Mutations in an antibody Fv designed against a Flavobacteriales endonuclease

The target is an endonuclease from Flavobacteriales, or possibly one domain of it. The site is a mostly helical surface where lysines and arginines lie among hydrophobic side chains. All structures and effects on binding described here come from computation, not experiment.

Target sequence: MATVYIIYSDSIDTFYIGSCISFEARIMEHNLCKYPHAFTRRAKDWKPFLKIDNLDLCLARKIERHLKNMKSRKYLQNLKKYPEISQRLIARYQAEVFR

Starting Fv: VH: EVQLVQSGAEVKKPGSSVKVSCKASGGTFRDYLISWVRQAPGQGLEWMGVIDPYNGFANYAQKFQGRVTITADESTSTAYMELSSLRSEDTAVYYCARTDPDNPPFDYWGQGTLVTVSS VL: NFMLTQPHSVSESPGKTVTISCTRSSGSIGDNDVQWYQQRPGSAPTTVIYEYSNRPSGVPDRFSGSIDSSSNSASLTISGLKTEDEADYYCQSGDSVDSDNVFGGGTKLTVL

In silico complex, binder last:
């Protein structure tokens, strides 16, 4: 099972979107700069903003790409404010995975 | 096959608006993200914005914020881009392009629509 | 925002190999996926490389993509050049979720 996660850094006022198997390990690794060539090396104060858990790996990748391609901070803020948006996103791409 | 067919060329005067259409066939329209990209004569590609037809959410490039409106009509599988307050610098070929989460970004492009802004 | 800088033109003979560079002005080239597009005169662009080094179905394996962190650049390499490869080539990348998509300035490839 996988998680799509959105993390935020106050120091650089920036969001990052990723997917993983273990969110707690992944955010700690970002803050310890374990990925020296990744975008997240720009800061050490990454904190959880939103996560979408219990996803199949293929579904998690689709949702991650969708969020990245919208290029919208406002969209991410709405995802947090309105949980039904993520539920619809899951349902939308769940059917596509099984085709 | 996914196909994106755009409306025909337009000639516009400065200060007016243009609305270009992009009709999709093949696949499921509401699963696509539709972007608009323009190319001035002899120049490179410039991203203008994106829409998710499923929910109508659009996001615009900083340069075009306030002048561009991107919409979609799911019933006709058609996306629209409207650019207002036209200037001669807006003379360009306007492309629509699809992004599907399973595929490369901008994996299908329309044929382009030439918009000429002249007095 | 950032810029992607490409050479204005490159040329090479049929059968040879050419490399087109795409240098990112700020932020790391490895932070956001890089795509490459081919555009023949009078036509819409088509994808030849996505996510740094992947080829879409139907693109010949003589097209390859790579990155170099030390020069902060991506590269499109075309081996076994054919006259049909004569086109403009654009790299494309992004930044964070609240940044525009950015295209490079384009490179005209001439096959002599």
């Amino acid at each position: 099972m996988a998680t799509v996660y959105i993390i935020y850094s106050d120091s650089i006022d920036t969001f990052y979107i990723g997917s993983c198997i273990s969110f707690e390990a992944r955010i700690m690794e970002h803050n310890l700069c374990k990925y020296p060539h990744a975008f997240t090396r720009r800061a050490k104060d990454w904190k959880p903003f939103l996560k979408i858990d219990n996803l199949d790996l293929c579904l998690a990748r689709k949702i991650e790409r969708h969020l990245k391609n919208m290029k919208s901070r406002k969209y991410l803020q709405n995802l947090k404010k309105y949980p039904e948006i993520s539920q619809r996103l899951i349902a939308r791409y769940q059917a596509e995975v099984f085709r | 096959e996914v196909q994106l067919v755009q409306s025909g060329a337009e000639v516009k005067k400065p200060g007016s608006s243009v609305k270009v259409s992009c009709k999709a066939s093949g696949g499921t329209f509401r699963d696509y993200l539709i972007s608009w990209v323009r190319q001035a004569p002899g120049q490179g590609l410039e991203w203008m914005g994106v829409i998710d037809p499923y929910n109508g959410f659009a996001n615009y490039a900083q340069k075009f914020q306030g002048r561009v409106t991107i919409t979609a009509d799911e019933s006709t599988s058609t996306a629209y881009m409207e650019l207002s307050s036209l200037r001669s610098e807006d003379t360009a070929v306007y492309y629509c392009a699809r992004t599907d989460p399973d595929n490369p970004p901008f994996d299908y492009w329309g044929q382009g629509t030439l918009v000429t802004v002249s007095s | 925002n950032f810029m992607l800088t490409q050479p204005h033109s490159v040329s090479e003979s049929p059968g040879k190999t050419v490399t087109i560079s795409c240098t990112r002005s700020s932020g790391s080239i490895g932070d956001n996926d890089v795509q490459w597009y081919q555009q023949r005169p009078g036509s819409a662009p088509t994808t030849v490389i996505y996510e740094y080094s992947n080829r879409p179905s139907g693109v010949p394996d003589r097209f390859s993509g790579s990155i170099d962190s030390s020069s902060n650049s991506a590269s499109l390499t075309i081996s076994g050049l054919k006259t049909e490869d004569e086109a403009d080539y654009y790299c494309q990348s992004g930044d964070s979720v609240d940044s525009d998509n950015v295209f490079g300035g384009g490179t005209k490839l001439t096959v002599l």

Binder residues carry the prefix H: (heavy chain) or L: (light chain), and unprefixed residues belong to the target. Numbering is sequential along each chain. Each mutant is built on and compared with the working design, initially the starting Fv.

1. H:Phe57→Trp with L:Asp33→Gly gives a predicted loss. H:Phe57, in CDR-H2, rests against Met70 and Tyr75, whereas L:Asp33 has no consistent target contact. The larger indole may fit that surface poorly, but the mutant cannot be placed reliably on the target, and either mutation could be responsible.

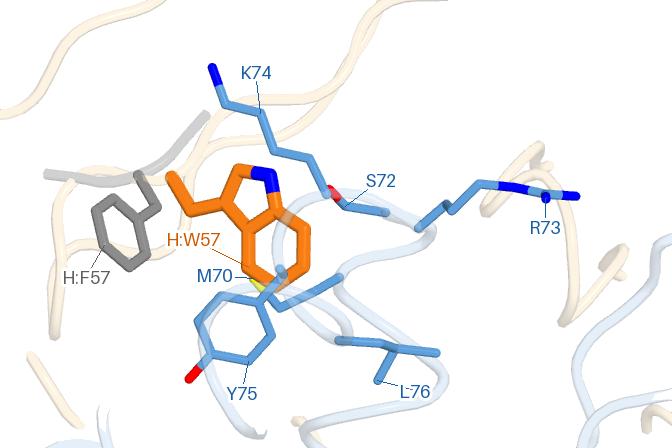
H:Phe57→Trp overlaid on the earlier pose near Met70 and Tyr75, with the old side chain gray, the new one orange and target residues blue. Throughout, dashed lines are the polar contacts of just the one model drawn; the description keeps to bonds found in a majority of the models.

2. With H:Asn59→Gln and L:Asp98→Tyr, predicted affinity is lower. H:Asn59 hydrogen-bonds to the Lys71 backbone and lies against Ser72, while L:Asp98 forms a salt bridge with Arg73. No dependable pose emerges, but tyrosine cannot supply that charge, and the longer glutamine may misplace its amide.

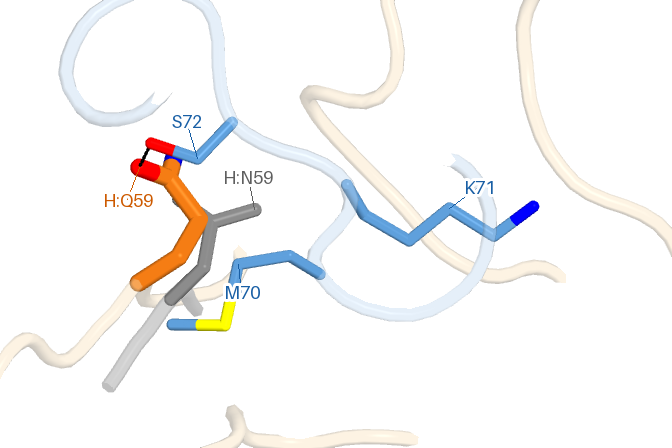
H:Asn59→Gln beside Met70, Lys71 and Ser72.

3. H:Asn55→Ser with H:Asp100→Leu gives a large predicted gain. H:Asp100, in CDR-H3, sits near the similarly charged Glu96, and H:Asn55 only grazes Tyr75. Neither replacement makes a steady contact, so relief of repulsion is a plausible explanation, although the two mutations are not separated. Elsewhere, L:Asn101 meets Lys71 and H:Asp31 loses its salt bridge to Arg99. Both mutations enter the working design.

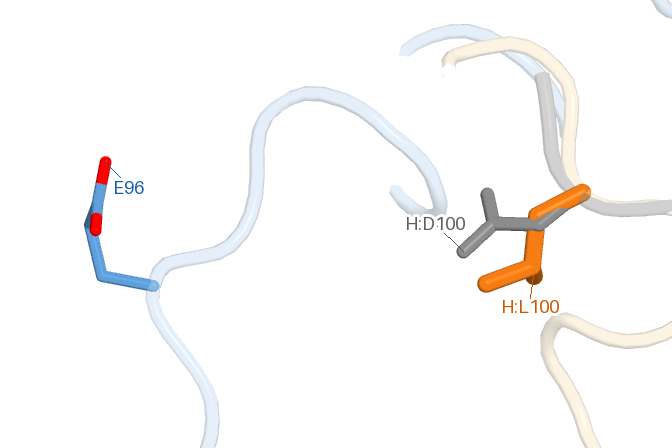
H:Asp100→Leu near Glu96.

4. H:Tyr54→His with L:Ser99→Ala is predicted to be damaging. The CDR-H2 tyrosine lies against both Arg88 and Arg92, but the smaller histidine reaches only Arg92. Light-chain position 99 brushes Lys71 either way, yet its neighbours lose contacts: L:Val97 with Arg73, and L:Asp98 with the Lys71 backbone. Both loops may contribute.

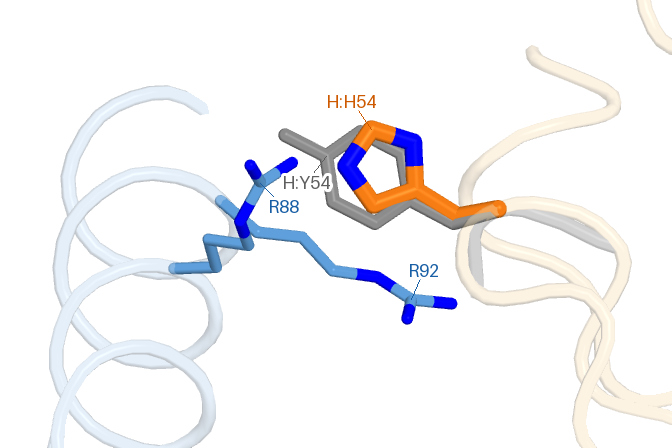
H:Tyr54→His with Arg88 and Arg92.

5. With H:Ser55→Asp and H:Asn103→Thr, the modelled interaction gets stronger. The aspartate only skims Tyr75, and neither residue at heavy-chain position 103 shows a steady contact in this comparison. The H:Asp31 backbone gains a hydrogen bond to Arg92, while L:Asn101 leaves Lys71. Added negative charge may suit the basic site, but direct contacts explain little. Both mutations are carried forward.

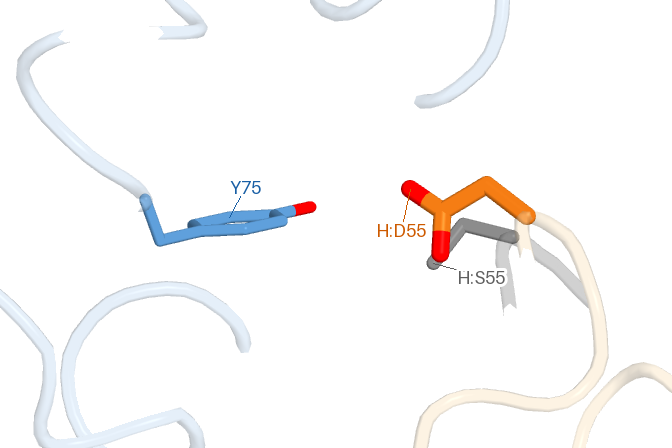
H:Ser55→Asp near Tyr75.

6. H:Asp52→Ser with H:Pro101→Gln produces a large predicted loss. H:Asp52 pairs with Arg92 and touches Met70. H:Pro101 sits against Lys62 and Tyr93, its backbone hydrogen-bonded to Arg65. The mutant has no reliable pose, perhaps because it gives up both a salt bridge and a ring that restrains CDR-H3.

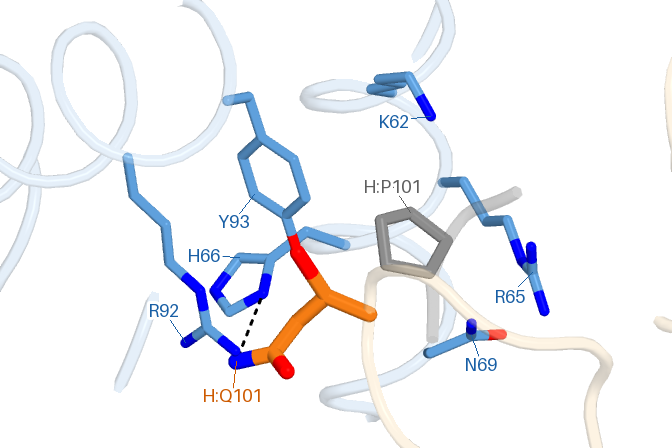
H:Pro101→Gln among Lys62, Arg65 and Tyr93.

7. L:Asp31→Gln with L:Ser96→Asp is predicted to be advantageous. L:Gln31 keeps the CDR-L1 contact with Phe39 but gives up a salt bridge to Arg41. In CDR-L3, a serine that scarcely reaches Lys71 becomes an aspartate that lies against Lys68 and pairs with its charge. L:Asn101 also returns to Lys71. The new contacts appear to outweigh the lost one, and both mutations are kept.

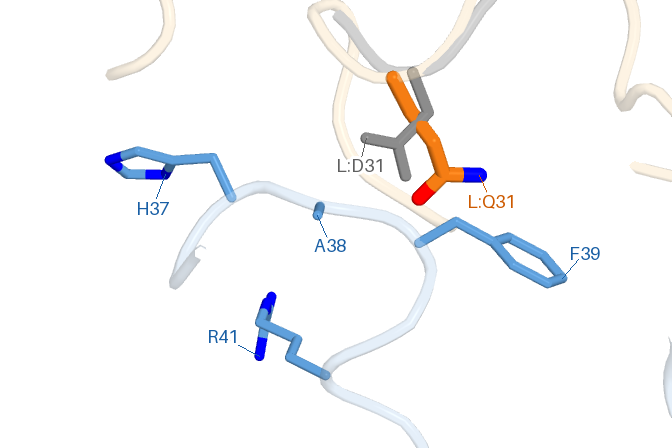
L:Asp31→Gln beside Phe39 and Arg41.

8. With H:Thr28→Tyr and H:Arg30→Trp, predicted affinity is much lower. Heavy-chain position 28 has no steady partner before or after. H:Arg30 lightly touches Arg92, whereas the tryptophan lies against His37 and hydrogen-bonds to its backbone. These new CDR-H1 contacts belong to a different pose, so they do not simply add to the existing interface.

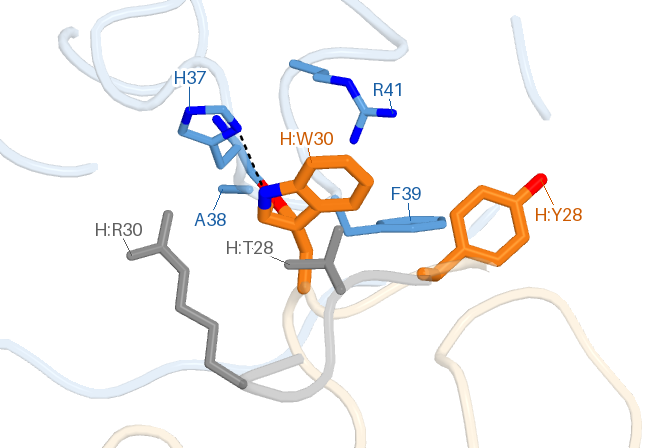
H:Arg30→Trp and H:Thr28→Tyr near His37 and Phe39, with the old binder overlaid on the new pose.

9. H:Leu33→Ala with H:Pro101→Gly is predicted to be severely damaging. H:Leu33 covers Asn69 and Met70, and H:Pro101 meets Lys62, Arg65 and Tyr93. Both mutations remove nonpolar surface, and glycine probably loosens the loop, although no trustworthy pose is available to show this.

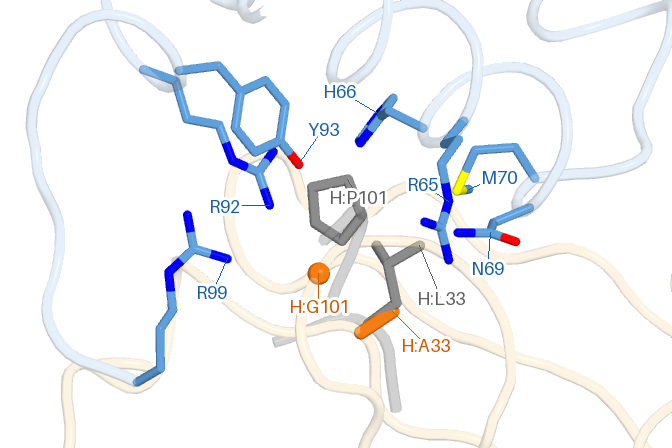
H:Pro101→Gly and H:Leu33→Ala overlaid on the earlier pose near Arg65, Asn69, Met70 and Tyr93.

10. H:Asp55→Ser with L:Asp96→Thr makes the modelled interaction much weaker. Threonine still touches Lys68 but cannot form the salt bridge, and serine loses the faint contact with Tyr75. H:Tyr54 also leaves Arg88, and the H:Asp31 backbone no longer bonds to Arg92. Removing two negative charges opposite a basic surface is a likely cause.

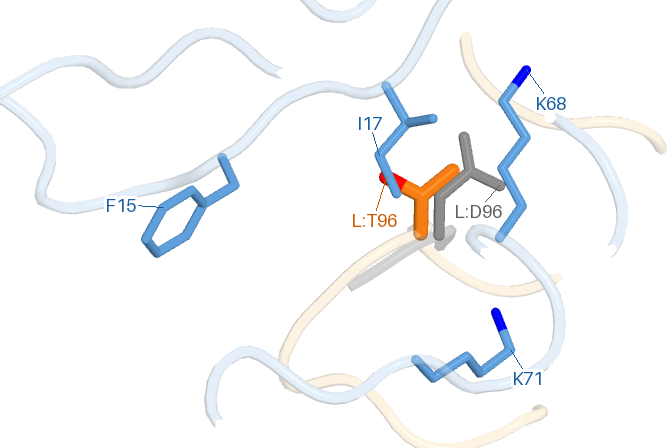
L:Asp96→Thr with Lys68 and Lys71.

11. H:Asp52→Glu with L:Gly94→Ala results in a predicted loss. Glutamate retains Met70 and the Arg92 salt bridge and adds a hydrogen bond to His66, while H:Asp55 pairs with Arg88. Alanine makes fuller contact with Lys71, but the L:Asp95 backbone loses its hydrogen bond to that lysine. Crowding is possible, though the contacts, mostly gains, do not explain the result.

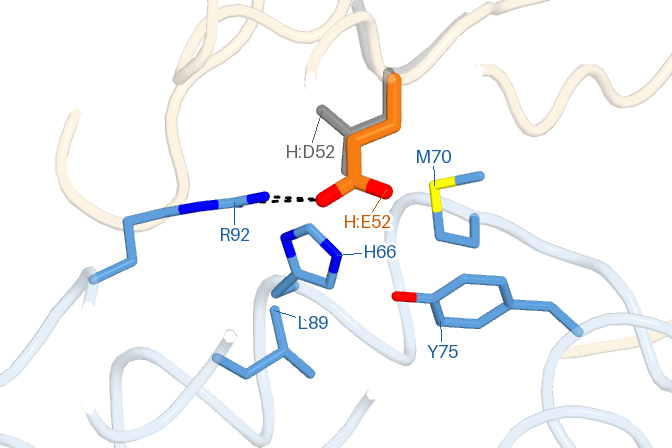
H:Asp52→Glu among His66, Met70 and Arg92.

12. For H:Phe57→Tyr with L:Val97→Met, the predicted loss is large. Tyrosine keeps Met70 and Tyr75 and hydrogen-bonds to Ser72 and the Tyr75 backbone, but loses packing against Ser72 and Lys74. Methionine stays on Phe15, Ile17 and Leu76 while exchanging Arg73 for Ser72. The H:Tyr54 contact with Arg88 and the L:Asp96 salt bridge both disappear, suggesting that the larger residues disturb the wider fit.

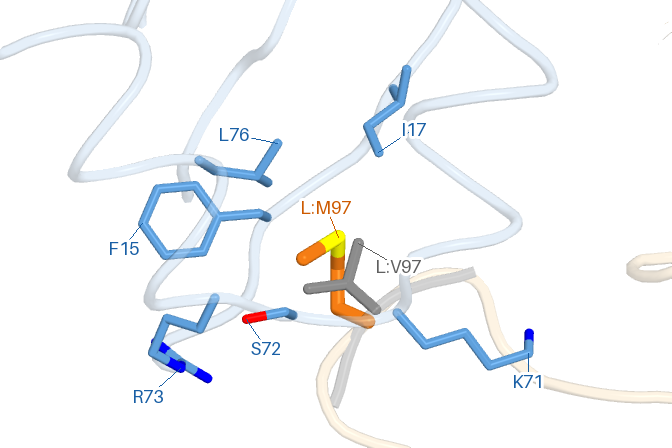
L:Val97→Met beside Phe15, Ile17 and Leu76.

13. With H:Asp55→Ile and L:Ser99→Tyr, predicted affinity is lower. Isoleucine reaches Tyr75, Ile85, Arg88 and Leu89, far more than aspartate does, while tyrosine, like serine, hardly meets Lys71. Despite further gains in CDR-H2, H:Asp31 loses its hydrogen bond and salt bridge to Arg92, and L:Asp96 its bridge to Lys68. The added hydrophobic contact apparently fails to repay these polar losses.

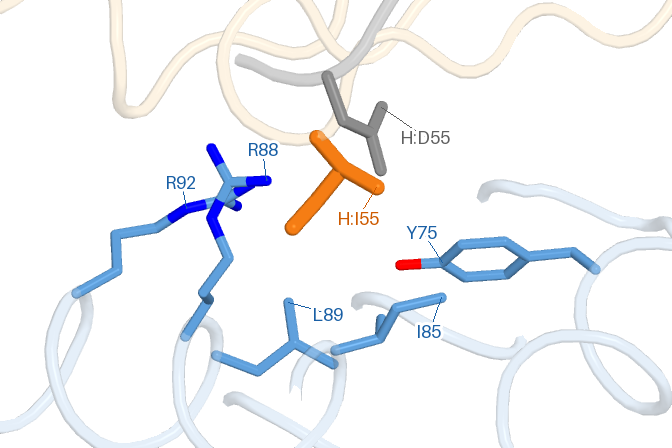
H:Asp55→Ile among Tyr75, Ile85, Arg88 and Leu89.

14. H:Phe57→Ser with H:Asp102→Trp is predicted to be highly damaging. Serine lacks the ring that spans Met70, Ser72, Lys74 and Tyr75, and tryptophan puts neutral bulk where H:Asp102 pairs with Lys62. Either change could account for the loss, and the mutant's placement is uncertain.

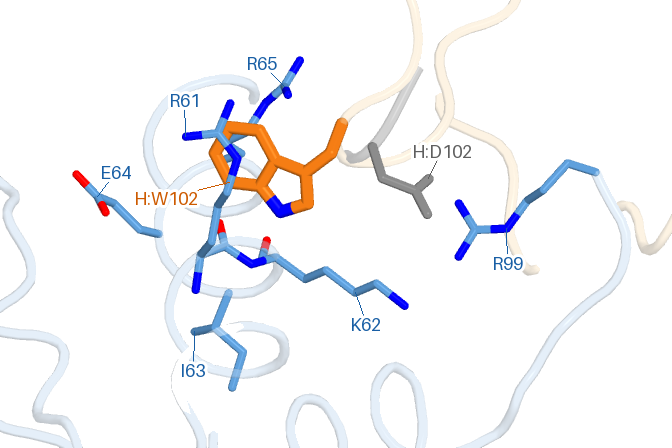
H:Asp102→Trp overlaid on the earlier pose near Lys62 and Arg65.

15. L:Gln31→Asp with L:Asp100→Asn is predicted to be tolerated, with essentially no change. L:Asp31 keeps Phe39 and restores the Arg41 salt bridge, while light-chain position 100 remains at the fringe of Lys71. CDR-L3 gains backbone hydrogen bonds to Lys71 and Arg73 but loses the Lys68 salt bridge and the L:Val97 contacts with Phe15 and Ile17. These changes seem to cancel, and the working design stays as it is.

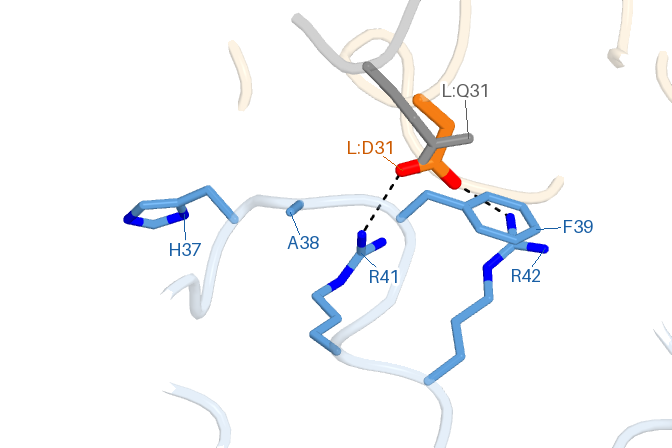
L:Gln31→Asp near Phe39 and Arg41.

16. With H:Leu100→Phe and L:Ser99→Lys, the modelled interaction gets much weaker. Leucine just brushes Asn69, whereas phenylalanine lies against Glu96. The lysine, like the serine, makes little contact with Lys71, and the L:Asp96 salt bridge is lost. A bulky ring beside a carboxylate and a positive charge near Lys71 may both be unfavorable.

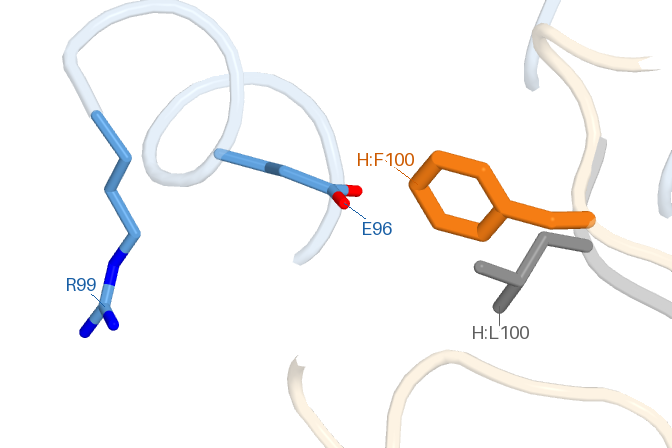
H:Leu100→Phe with Glu96 and Arg99.

17. L:Ser28→Lys with L:Asp100→Glu lowers predicted affinity. The serine has no steady partner, but the lysine approaches Arg41 and probably repels it. Glutamate stays as marginal to Lys71 as aspartate. H:Tyr54 also loses Arg88, and L:Asp98 its backbone hydrogen bond with Lys71.

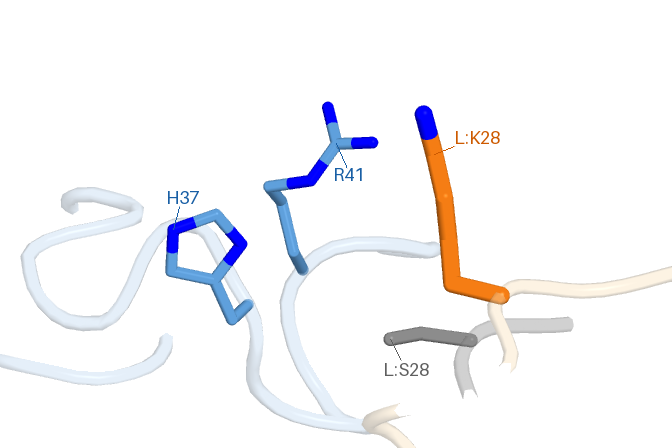
L:Ser28→Lys near His37 and Arg41.

18. H:Asp102→Ser with L:Gly94→Arg brings a large predicted loss. Serine trades the Lys62 salt bridge for a hydrogen bond to Glu96. Where glycine only grazes Lys71, arginine lies against Lys68 and hydrogen-bonds to Asn69. The Fv shifts, possibly to accommodate this long cationic side chain, gaining contacts with His37 and Tyr16 while losing others with Ser72 and Phe39.

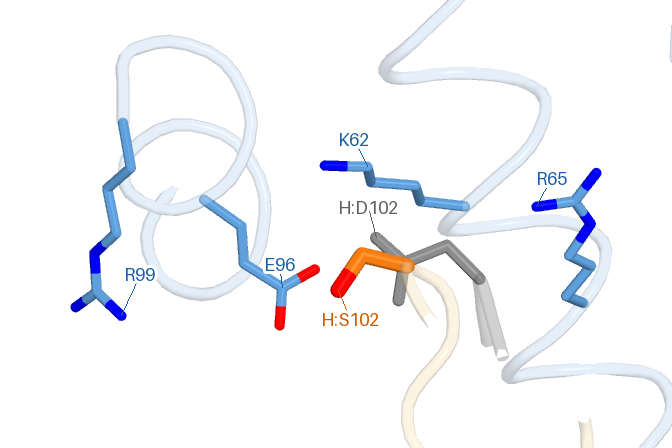
H:Asp102→Ser among Lys62, Arg65 and Glu96.

The best design overall is mutant 7, whose predicted affinity is much higher than that of the starting Fv and whose interface is modelled with confidence. It differs from the start by H:Asn55→Asp, H:Asp100→Leu, H:Asn103→Thr, L:Asp31→Gln and L:Ser96→Asp.

Final Fv: VH: EVQLVQSGAEVKKPGSSVKVSCKASGGTFRDYLISWVRQAPGQGLEWMGVIDPYDGFANYAQKFQGRVTITADESTSTAYMELSSLRSEDTAVYYCARTLPDTPPFDYWGQGTLVTVSS VL: NFMLTQPHSVSESPGKTVTISCTRSSGSIGQNDVQWYQQRPGSAPTTVIYEYSNRPSGVPDRFSGSIDSSSNSASLTISGLKTEDEADYYCQSGDDVDSDNVFGGGTKLTVL

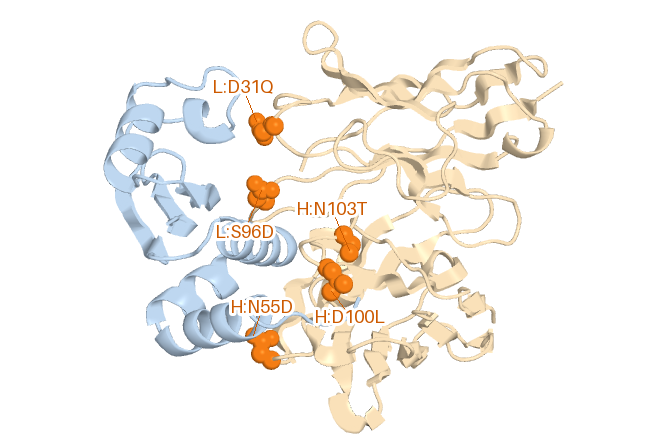
The final complex, with the target pale blue, the binder pale orange and side chains that differ from the start as orange spheres.

Because every mutant carries two mutations, preferences at single positions are inferences. The predictions favor carboxylates facing the target's basic residues: H:Asp31 and H:Asp52 at Arg92, H:Asp102 at Lys62, L:Glu51 at Arg65, L:Asp98 at Arg73 and L:Asp96 at Lys68, although other contacts can apparently offset the last. In the heavy chain they also favor aspartate at position 55 and a neutral, medium-sized residue at position 100, near Glu96.

The preferred packing comes from H:Leu33 and H:Phe57 around Met70, H:Tyr54 across Arg88 and Arg92, the rigid H:Pro101 against Tyr93, and the compact L:Val97 on Phe15, Ile17 and Leu76. H:Asn59 and the CDR-L3 backbone hold Lys71 through hydrogen bonds. The predictions argue against shrinking or enlarging these packing residues, adding bulk at L:Gly94, and placing positive charge near Arg41, Lys68 or Lys71. Extra local contacts tend not to raise predicted affinity when they come with a changed pose or cost polar contacts elsewhere.